# Changing a minibinder against a DUF3019 protein

The target is a DUF3019 domain-containing protein from Neisseria shayeganii.

Target sequence: MNRQAVLSTVLLCCTTPLAHALDERDQGEYVVLNTEERPTAMQMRFFLSGAQWMMDGRQAPQAWRPVCRAEGPCRLIDADENDILAWKAVLPWHWQPLAFSCIKNQSMAFCRVTHSQDPNRRAYWMFALLNQPAQAIPLNRLR

Starting binder: MSKDRNELIFSLFFDFQEVLSESTSKGLSKEEVKKKVKEIQKKHKGDAKKLKPQLEKFENMFKQLGVEIDFN

This is the structural model for those sequences.
């Protein structure tokens, strides 16, 4: 029987790493990458107003337009560990051990990914939560 | 213009999320919301087949506002 394997599975789930919450260093402008991982005209801008994450969007070079604010259906909150585990599962295996921190609403998540041995190396993903399973969309930071 | 899946998904998200947010913040009438949704449907009609499985969440969110959407 696999009693030791069952215990190992439970311990592994309990030890899945979570990154420190998104903070002011994650504010910025991001470009949506296409399926060939090349920049598109679609961009997002994330920023804090107090403790509340806000988001603007645009199709460059159009002006930024507000999308997510403190009120309304787009309001962004911290994602929990179960959310993150479900979203990570759609990514290739080498993303699984990395530390994710995310904000979310009903329709999307914005995640920072850090490498444990180089926390200054940050990657960013959007997850579209419009259907199951979540669809991962890579982002590049512009500034 | 690209028909890349990531661009289409993000464009759809951006268009509908903006209408939802505007409806709440500006108090749009149901008829104004329906008009805006119809314009978005027309914009994406050529890609409707690729987008239909991803739109169920927005259909439910608009239904909560009293707006029935059919992404045929």
């Amino acid at each position: 029987m696999n009693r030791q394997a069952v215990l190992s599975t439970v311990l592994l789930c309990c030890t899945t790493p979570l990154a420190h919450a998104l903070d002011e260093r994650d504010q910025g402008e991001y470009v949506v990458l296409n399926t060939e991982e090349r920049p598109t005209a679609m961009q997002m801008r994330f920023f804090l107003s107090g403790a509340q994450w806000m988001m603007d969007g645009r199709q460059a070079p159009q002006a930024w337009r507000p999308v997510c604010r403190a009120e309304g259906p787009c309001r962004l909150i911290d994602a929990d560990e179960n959310d993150i585990l479900a979203w990570k599962a759609v990514l290739p295996w080498h993303w699984q051990p990395l530390a994710f921190s995310c904000i979310k609403n009903q329709s999307m998540a914005f995640c920072r990914v850090t490498h444990s041995q180089d926390p200054n190396r940050r990657a960013y993903w959007m997850f579209a939560l419009l259907n199951q399973p979540a669809q991962a969309i890579p982002l590049n930071r512009l500034r | 213009m690209s028909k890349d899946r990531n661009e289409l998904i993000f464009s759809l998200f951006f268009d509908f999320q903006e209408v939802l947010s505007e409806s709440t913040s500006k108090g749009l009438s149901k008829e104004e919301v329906k008009k805006k949704v119809k314009e978005i449907q027309k914009k994406h009609k050529g890609d409707a087949k690729k987008l239909k499985p991803q739109l169920e969440k927005f259909e439910n969110m608009f239904k909560q506002l009293g707006v029935e959407i059919d992404f045929n």

All structures and outcomes here are computed predictions, untested by experiment.

## Candidate 1: E7Q

With E7Q, is binding to the target tightened or loosened?

Result: Loosened, by the look of the prediction, so the starting binder remains the working design.

Glu7, in the binder's first helix, rests against target Thr40. Glutamine is similar in size and keeps that contact, but lacks the negative charge. The contacts do not explain the loss.

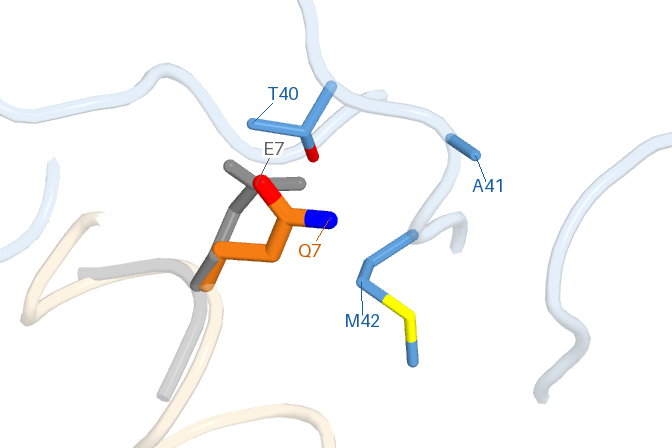
E7Q beside target Thr40, Ala41 and Met42, with the old side chain gray, the new one orange and target residues blue. Throughout, dashed lines are the polar contacts of just the one model drawn; the text follows the consensus of the predictions, so the two can differ.

## Candidate 2: E18Q

Were the binder to carry E18Q, how would it fare against the target?

Result: It is predicted to bind better than the working design, and E18Q is carried forward.

Glu18, in the binder's first helix, forms a salt bridge with target Arg65. Glutamine gives up the charge pairing but still lies against the arginine. Elsewhere, binder Arg5 gains a hydrogen bond to target Gln135, and binder Phe14 loses touch with Arg65. A salt bridge may not repay the cost of drawing its charges out of water, which could favor a neutral amide here.

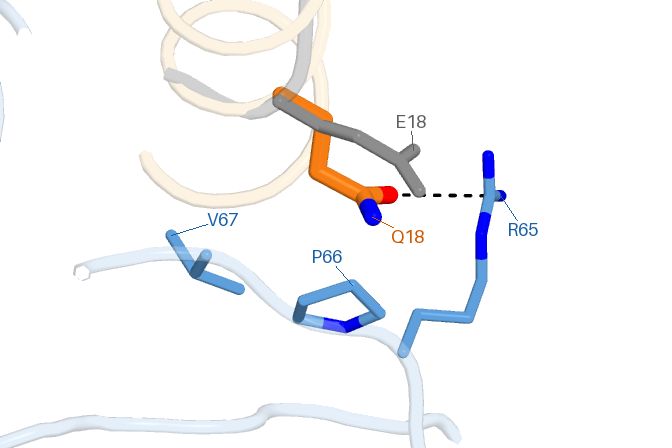
E18Q beside target Arg65, Pro66 and Val67.

## Candidate 3: P53A

What is P53A likely to do to binding?

Result: Little or nothing is expected, and the working design keeps Pro53.

Pro53, in the binder's third helix, only grazes target Asn131. With alanine, the backbone hydrogen-bonds to that loop residue, while the bond from binder Arg5 to target Gln135 disappears. The gain and loss may cancel.

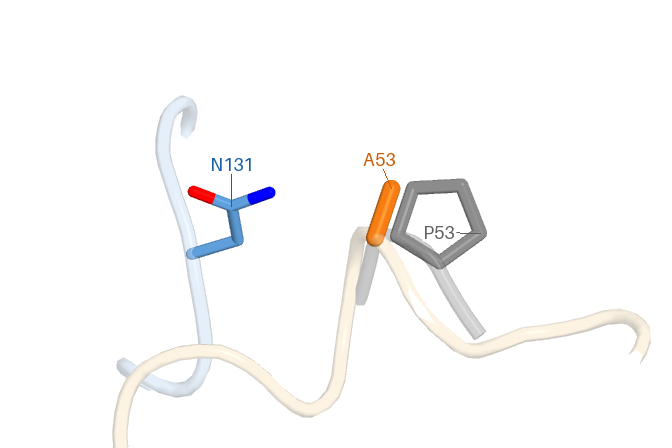
P53A beside target Asn131.

## Candidate 4: Q54V

If Q54V were the only difference from the working design, would binding remain the same?

Result: Yes, it is predicted to stay about the same, so the change is not adopted.

Gln54, in the binder's third helix, brushes target Leu130, Asn131 and Gln135. Valine makes firmer, nonpolar contact with Leu130, and binder Gln64 gains a hydrogen bond to target Gln106. Losses in the first helix may offset this: binder Asn6 gives up its bond to target Asn34's backbone and its contact with target Thr35, and binder Phe13 leaves target Met55.

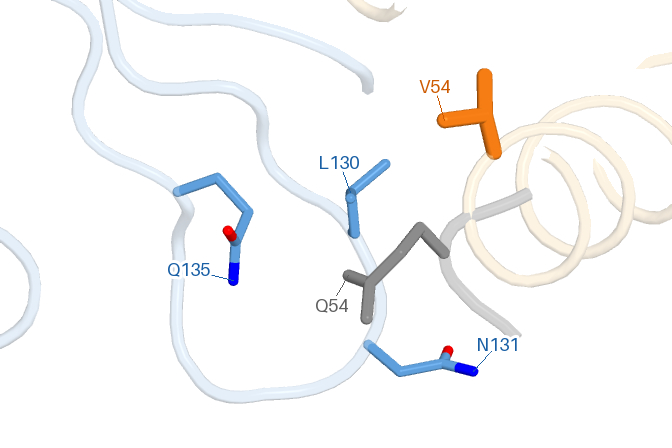
Q54V beside target Leu130, Asn131 and Gln135.

## Candidate 5: N6Q

Is N6Q something you would regret ordering?

Result: Probably, since predicted binding gets worse. Asn6 stays.

Asn6, in the binder's first helix, hydrogen-bonds to the backbone of target Leu33 and Asn34 and sits against target Asn34, Thr35 and Ile137. Glutamine, one carbon longer, keeps the bonds but loses Ile137. Binder Ile9 also leaves Ile137, and binder Arg5 loses its bond to target Gln135. Preserving local hydrogen bonds seems insufficient when the neighboring nonpolar contact is lost.

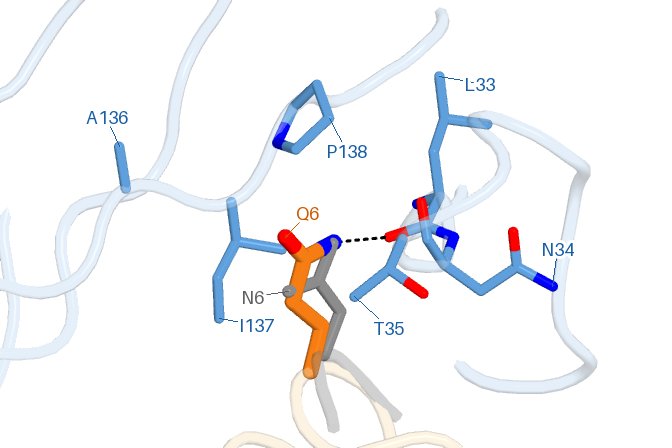
N6Q among target Leu33, Asn34, Thr35 and Ile137.

## Candidate 6: E7Q

Now that the binder carries Gln18, does E7Q tighten or loosen binding?

Result: Seemingly neither, as computed, and the working design keeps Glu7.

Either side chain again leans on target Thr40. The contacts do not reveal why this outcome differs from the earlier one, but glutamine offers no predicted advantage in either background.

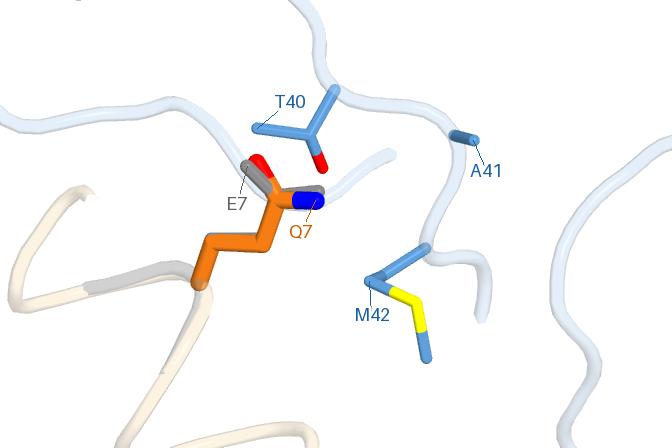
E7Q near target Thr40, Ala41 and Met42.

## Candidate 7: Q54H

Were the binder to carry Q54H, how would it compare with the working design?

Result: Likely better, according to the prediction, so Q54H joins E18Q.

Where binder Gln54 only skims the surface, histidine settles against target Leu130 and Gln135. Binder Lys57 also gains contact with target Gln106. The flat ring may cover this patch better than flexible glutamine or short valine, which engages Leu130 alone.

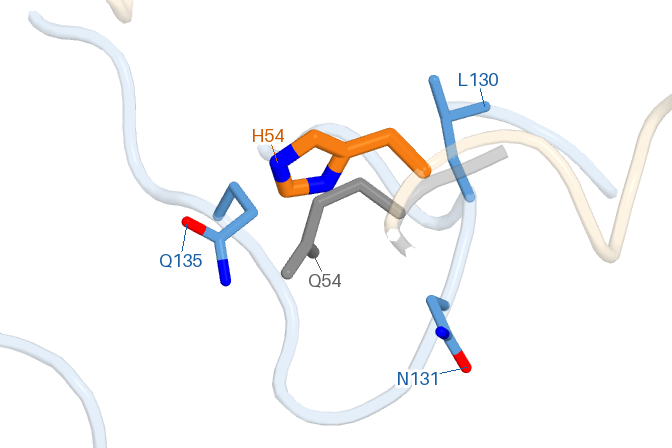
Q54H beside target Leu130, Asn131 and Gln135.

## Candidate 8: K3M

What is K3M likely to do to binding?

Result: It is expected to diminish it, so Lys3 stays.

Position 3 lies in the binder's opening loop, where neither lysine nor methionine makes lasting contact with the target. A charged side chain generally suits a water-exposed loop better than a nonpolar one, but no contact accounts for this result.

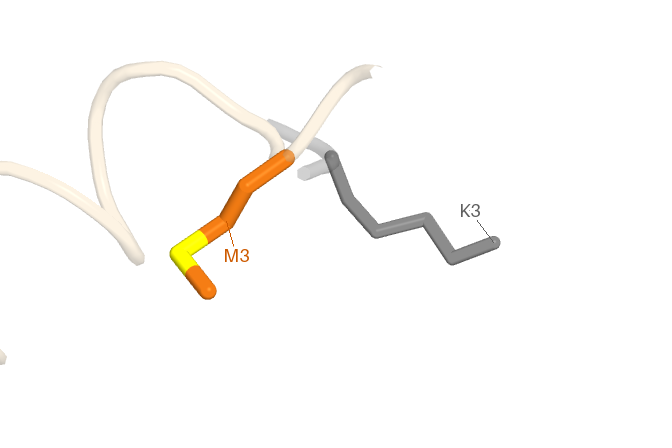
K3M, with no target residue close enough to be drawn.

## Candidate 9: D4Y/F10K/S11L/E56I

If D4Y/F10K/S11L/E56I were all that differed from the working design, would binding remain the same?

Result: No, predicted binding falls sharply, and none of these changes is kept.

In the working design, Asp4 hydrogen-bonds to target Thr35, and binder Phe10 nestles among target Val32, Met42, Met44 and Met126. Binder Ser11 merely brushes target Met42, as binder Glu56 does target Leu130 and Asn131.

The candidate cannot be placed reliably on the target, so its new contacts are unknown. Putting charged lysine against a nonpolar patch is a plausible cause, as is disturbing the Asp4 bonds, but the changes come together and none can be singled out.

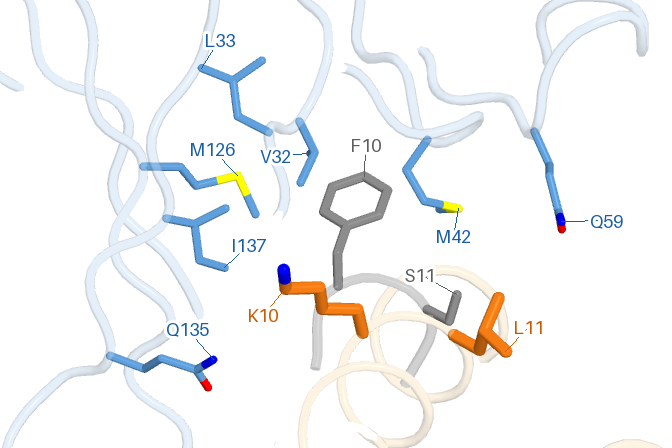
F10K and S11L with target Val32, Met42, Gln59, Met126 and Ile137.

## Candidate 10: P53Q

Would you regret ordering P53Q?

Result: Probably, as modelled binding gets worse. Pro53 stays.

In the current working design, the backbone at position 53 already hydrogen-bonds to target Asn131, and glutamine preserves this. However, neighboring binder His54 loses target Leu130, while binder Thr24 shifts from target Gly72 to Pro73. Since alanine is tolerated in an earlier background, disturbing His54 seems a likelier cause than removing proline itself.

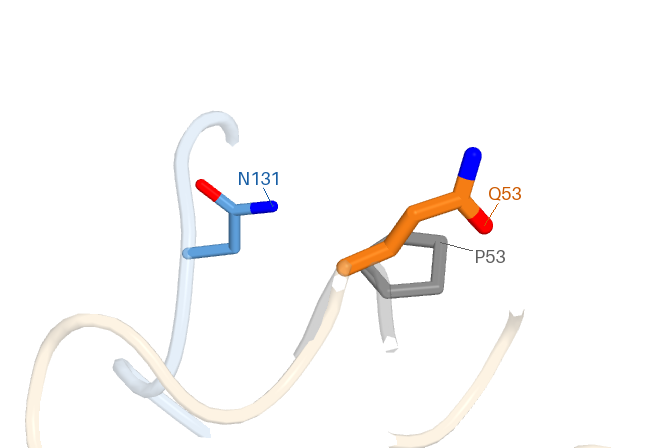
P53Q beside target Asn131.

## Candidate 11: L20F

With L20F, is binding tightened or loosened?

Result: Loosened, judging by the prediction, so the working design keeps Leu20.

Leu20, in the binder's first helix, scarcely reaches target Pro73. Phenylalanine lies against it, and binder Thr24 again moves from target Gly72 to Pro73. Aromatic rings often pair well with proline, so the new contact does not explain the loss, though the extra bulk may unsettle the fit against this loop.

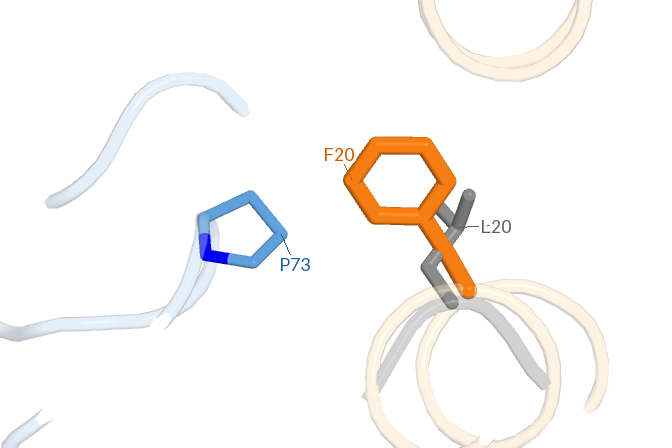
L20F beside target Pro73.

## Candidate 12: Q17V

Were the binder to carry Q17V, how would it fare relative to the working design?

Result: It is predicted to fare worse, and Gln17 stays.

Gln17, in the binder's first helix, touches target Val67 and Cys74 and hydrogen-bonds to target Ser107. Valine keeps the nonpolar contacts but has no polar tip for that bond. Binder Asn6 also loses contact with target Thr35. The site appears to reward both glutamine's carbon stem and its amide.

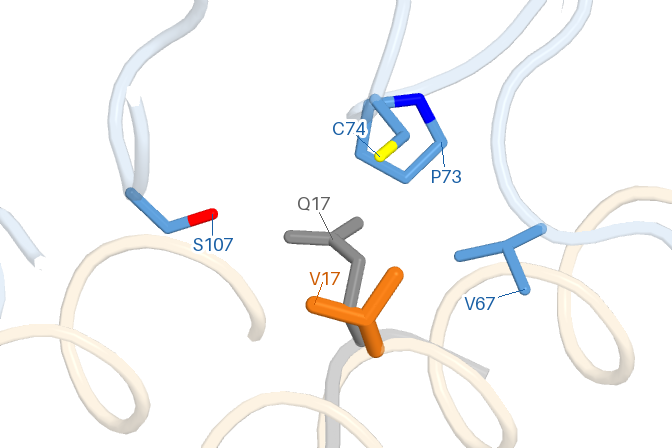
Q17V among target Val67, Pro73, Cys74 and Ser107.

## Candidate 13: K3I/Q18E/H54Q/E68D

What is K3I/Q18E/H54Q/E68D likely to do to binding?

Result: It is expected to diminish it greatly, so the working design stands.

Binder Gln18 by now hydrogen-bonds to target Arg65, and glutamate replaces that bond with a salt bridge. At binder position 54, glutamine keeps target Leu130 but trades target Gln135 for Asn131. Binder loop positions 3 and 68 make no persistent target contact before or after. Undoing two earlier gains plausibly matters, although K3M warns against dismissing the loop changes.

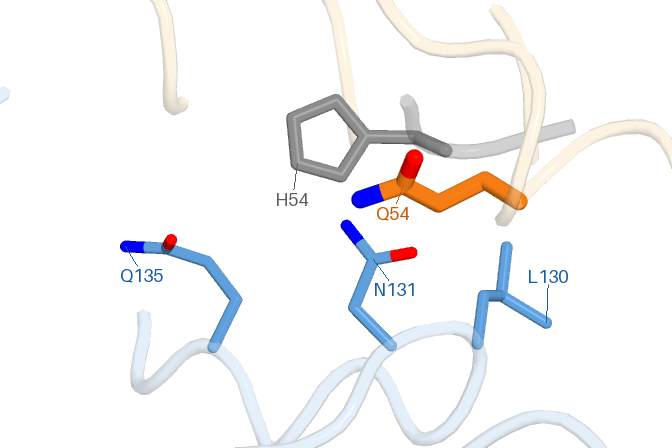
H54Q beside target Leu130, Asn131 and Gln135.

## Candidate 14: E56I

If E56I were the only difference from the working design, would binding remain the same?

Result: Yes, computed binding is about the same, and Glu56 stays.

Glu56, in the binder's third helix, lightly touches target Leu130 and Asn131. Isoleucine sits more closely against Asn131, a polar residue that may offer it little reward. This suggests that E56I alone does not cause the sharp drop in candidate 9.

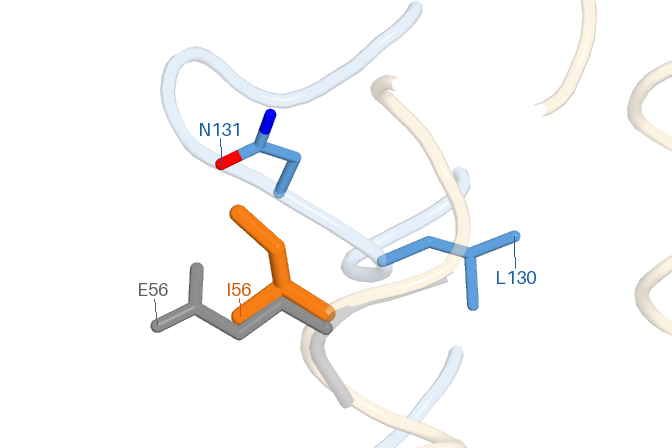
E56I beside target Leu130 and Asn131.

## Candidate 15: D4N

Is D4N a change you would regret ordering?

Result: Probably, because binding is predicted to weaken. Asp4 stays.

Asp4, in the binder's opening loop, lies against target Asn34 and Thr35 and hydrogen-bonds to the threonine's backbone and side chain. Asparagine retains all this, but binder Asn6 loses its bond to Asn34's backbone and its contact with Thr35. A charged carboxylate may accept stronger hydrogen bonds and hold this stretch in place better than an amide.

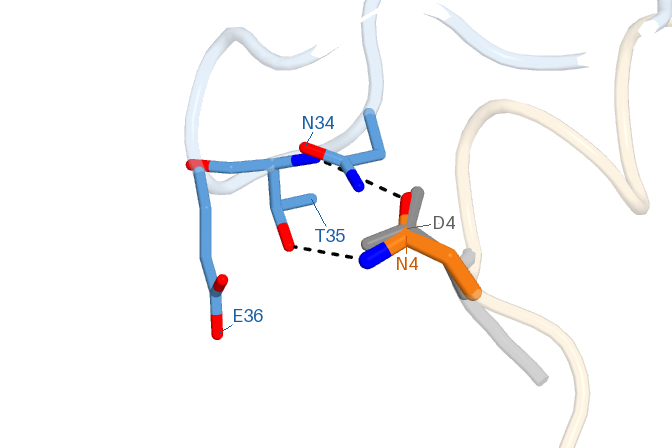
D4N beside target Asn34, Thr35 and Glu36.

## Candidate 16: N6Y/F10V/F13Y/S21T

With N6Y/F10V/F13Y/S21T, is binding tightened or loosened?

Result: Tightened, going by the prediction, and all four changes enter the working design.

All lie in the binder's first helix. Tyr6 gives up asparagine's bonds to the target backbone but keeps target Asn34, Thr35 and Ile137, reaches target Pro138 and Gln135, and hydrogen-bonds to the latter. Binder Val10, smaller than phenylalanine but still nonpolar, retains target Val32, Met42, Met44 and Met126 and adds Ile137.

Binder Tyr13 keeps target Ser107 and Met126 while exchanging target Met55 and Met108 for Ala128. Binder Thr21 preserves serine's bond to the backbone of target Val67 and, with an extra methyl group, also meets target Arg69.

Elsewhere, binder Lys3 gains a hydrogen bond to target Gln59, and binder Glu7 and Phe14 reach target Met42. Binder Ile9 and His54 lose target Gln135, and binder Pro53 loses its bond to target Asn131. Broader coverage of the target's strands may explain the gain, but no single change can take the credit.

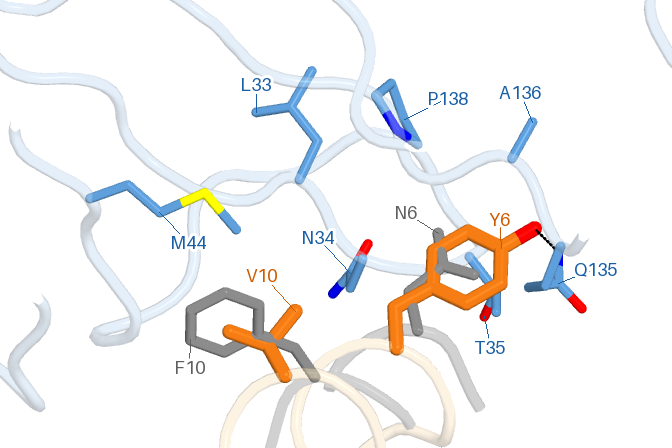
N6Y and F10V with target Asn34, Thr35, Met44, Gln135 and Pro138.

## The design with N6Y/F10V/F13Y/E18Q/S21T/Q54H

Candidate 16 is the best design overall. It is predicted to bind far better than the starting binder, and its interface is modelled with confidence.

Final binder: MSKDRYELIVSLYFDFQQVLTESTSKGLSKEEVKKKVKEIQKKHKGDAKKLKPHLEKFENMFKQLGVEIDFN

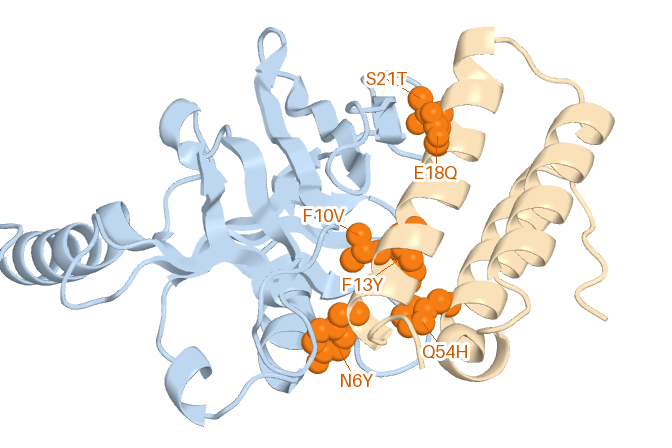
The whole final complex, with the target pale blue, the binder pale orange and side chains that differ from the start as orange spheres.

## What this target wants from a binder

The predictions favor a first helix that lays nonpolar side chains across the target's strands. Binder Val10 and Phe14 cover the patch around target Met42 and Met44, binder Tyr13 meets target Met126, and binder Tyr6 and Ile9 cover target Ile137. The support for Tyr6, Val10, Tyr13 and Thr21 applies to them as a set.

Around that core, the predictions favor particular polar partners on the binder: Asp4 for target Thr35, Gln17 for target Ser107, neutral Gln18 for target Arg65, and a small hydroxyl-bearing residue at 21 for the backbone of target Val67. On the third helix, histidine is the best residue tried at 54, against target Leu130.

They disfavor neutralizing binder Asp4, removing the amide at 17, glutamate at 18, glutamine at 6 or 53, phenylalanine at 20 and methionine at 3. Glutamine at 7 is at best neutral, and a charge at 10 is probably best avoided, though it is tried only in combination. An added contact at the rim does not by itself improve predicted binding, so judge each change also by what its neighbors keep.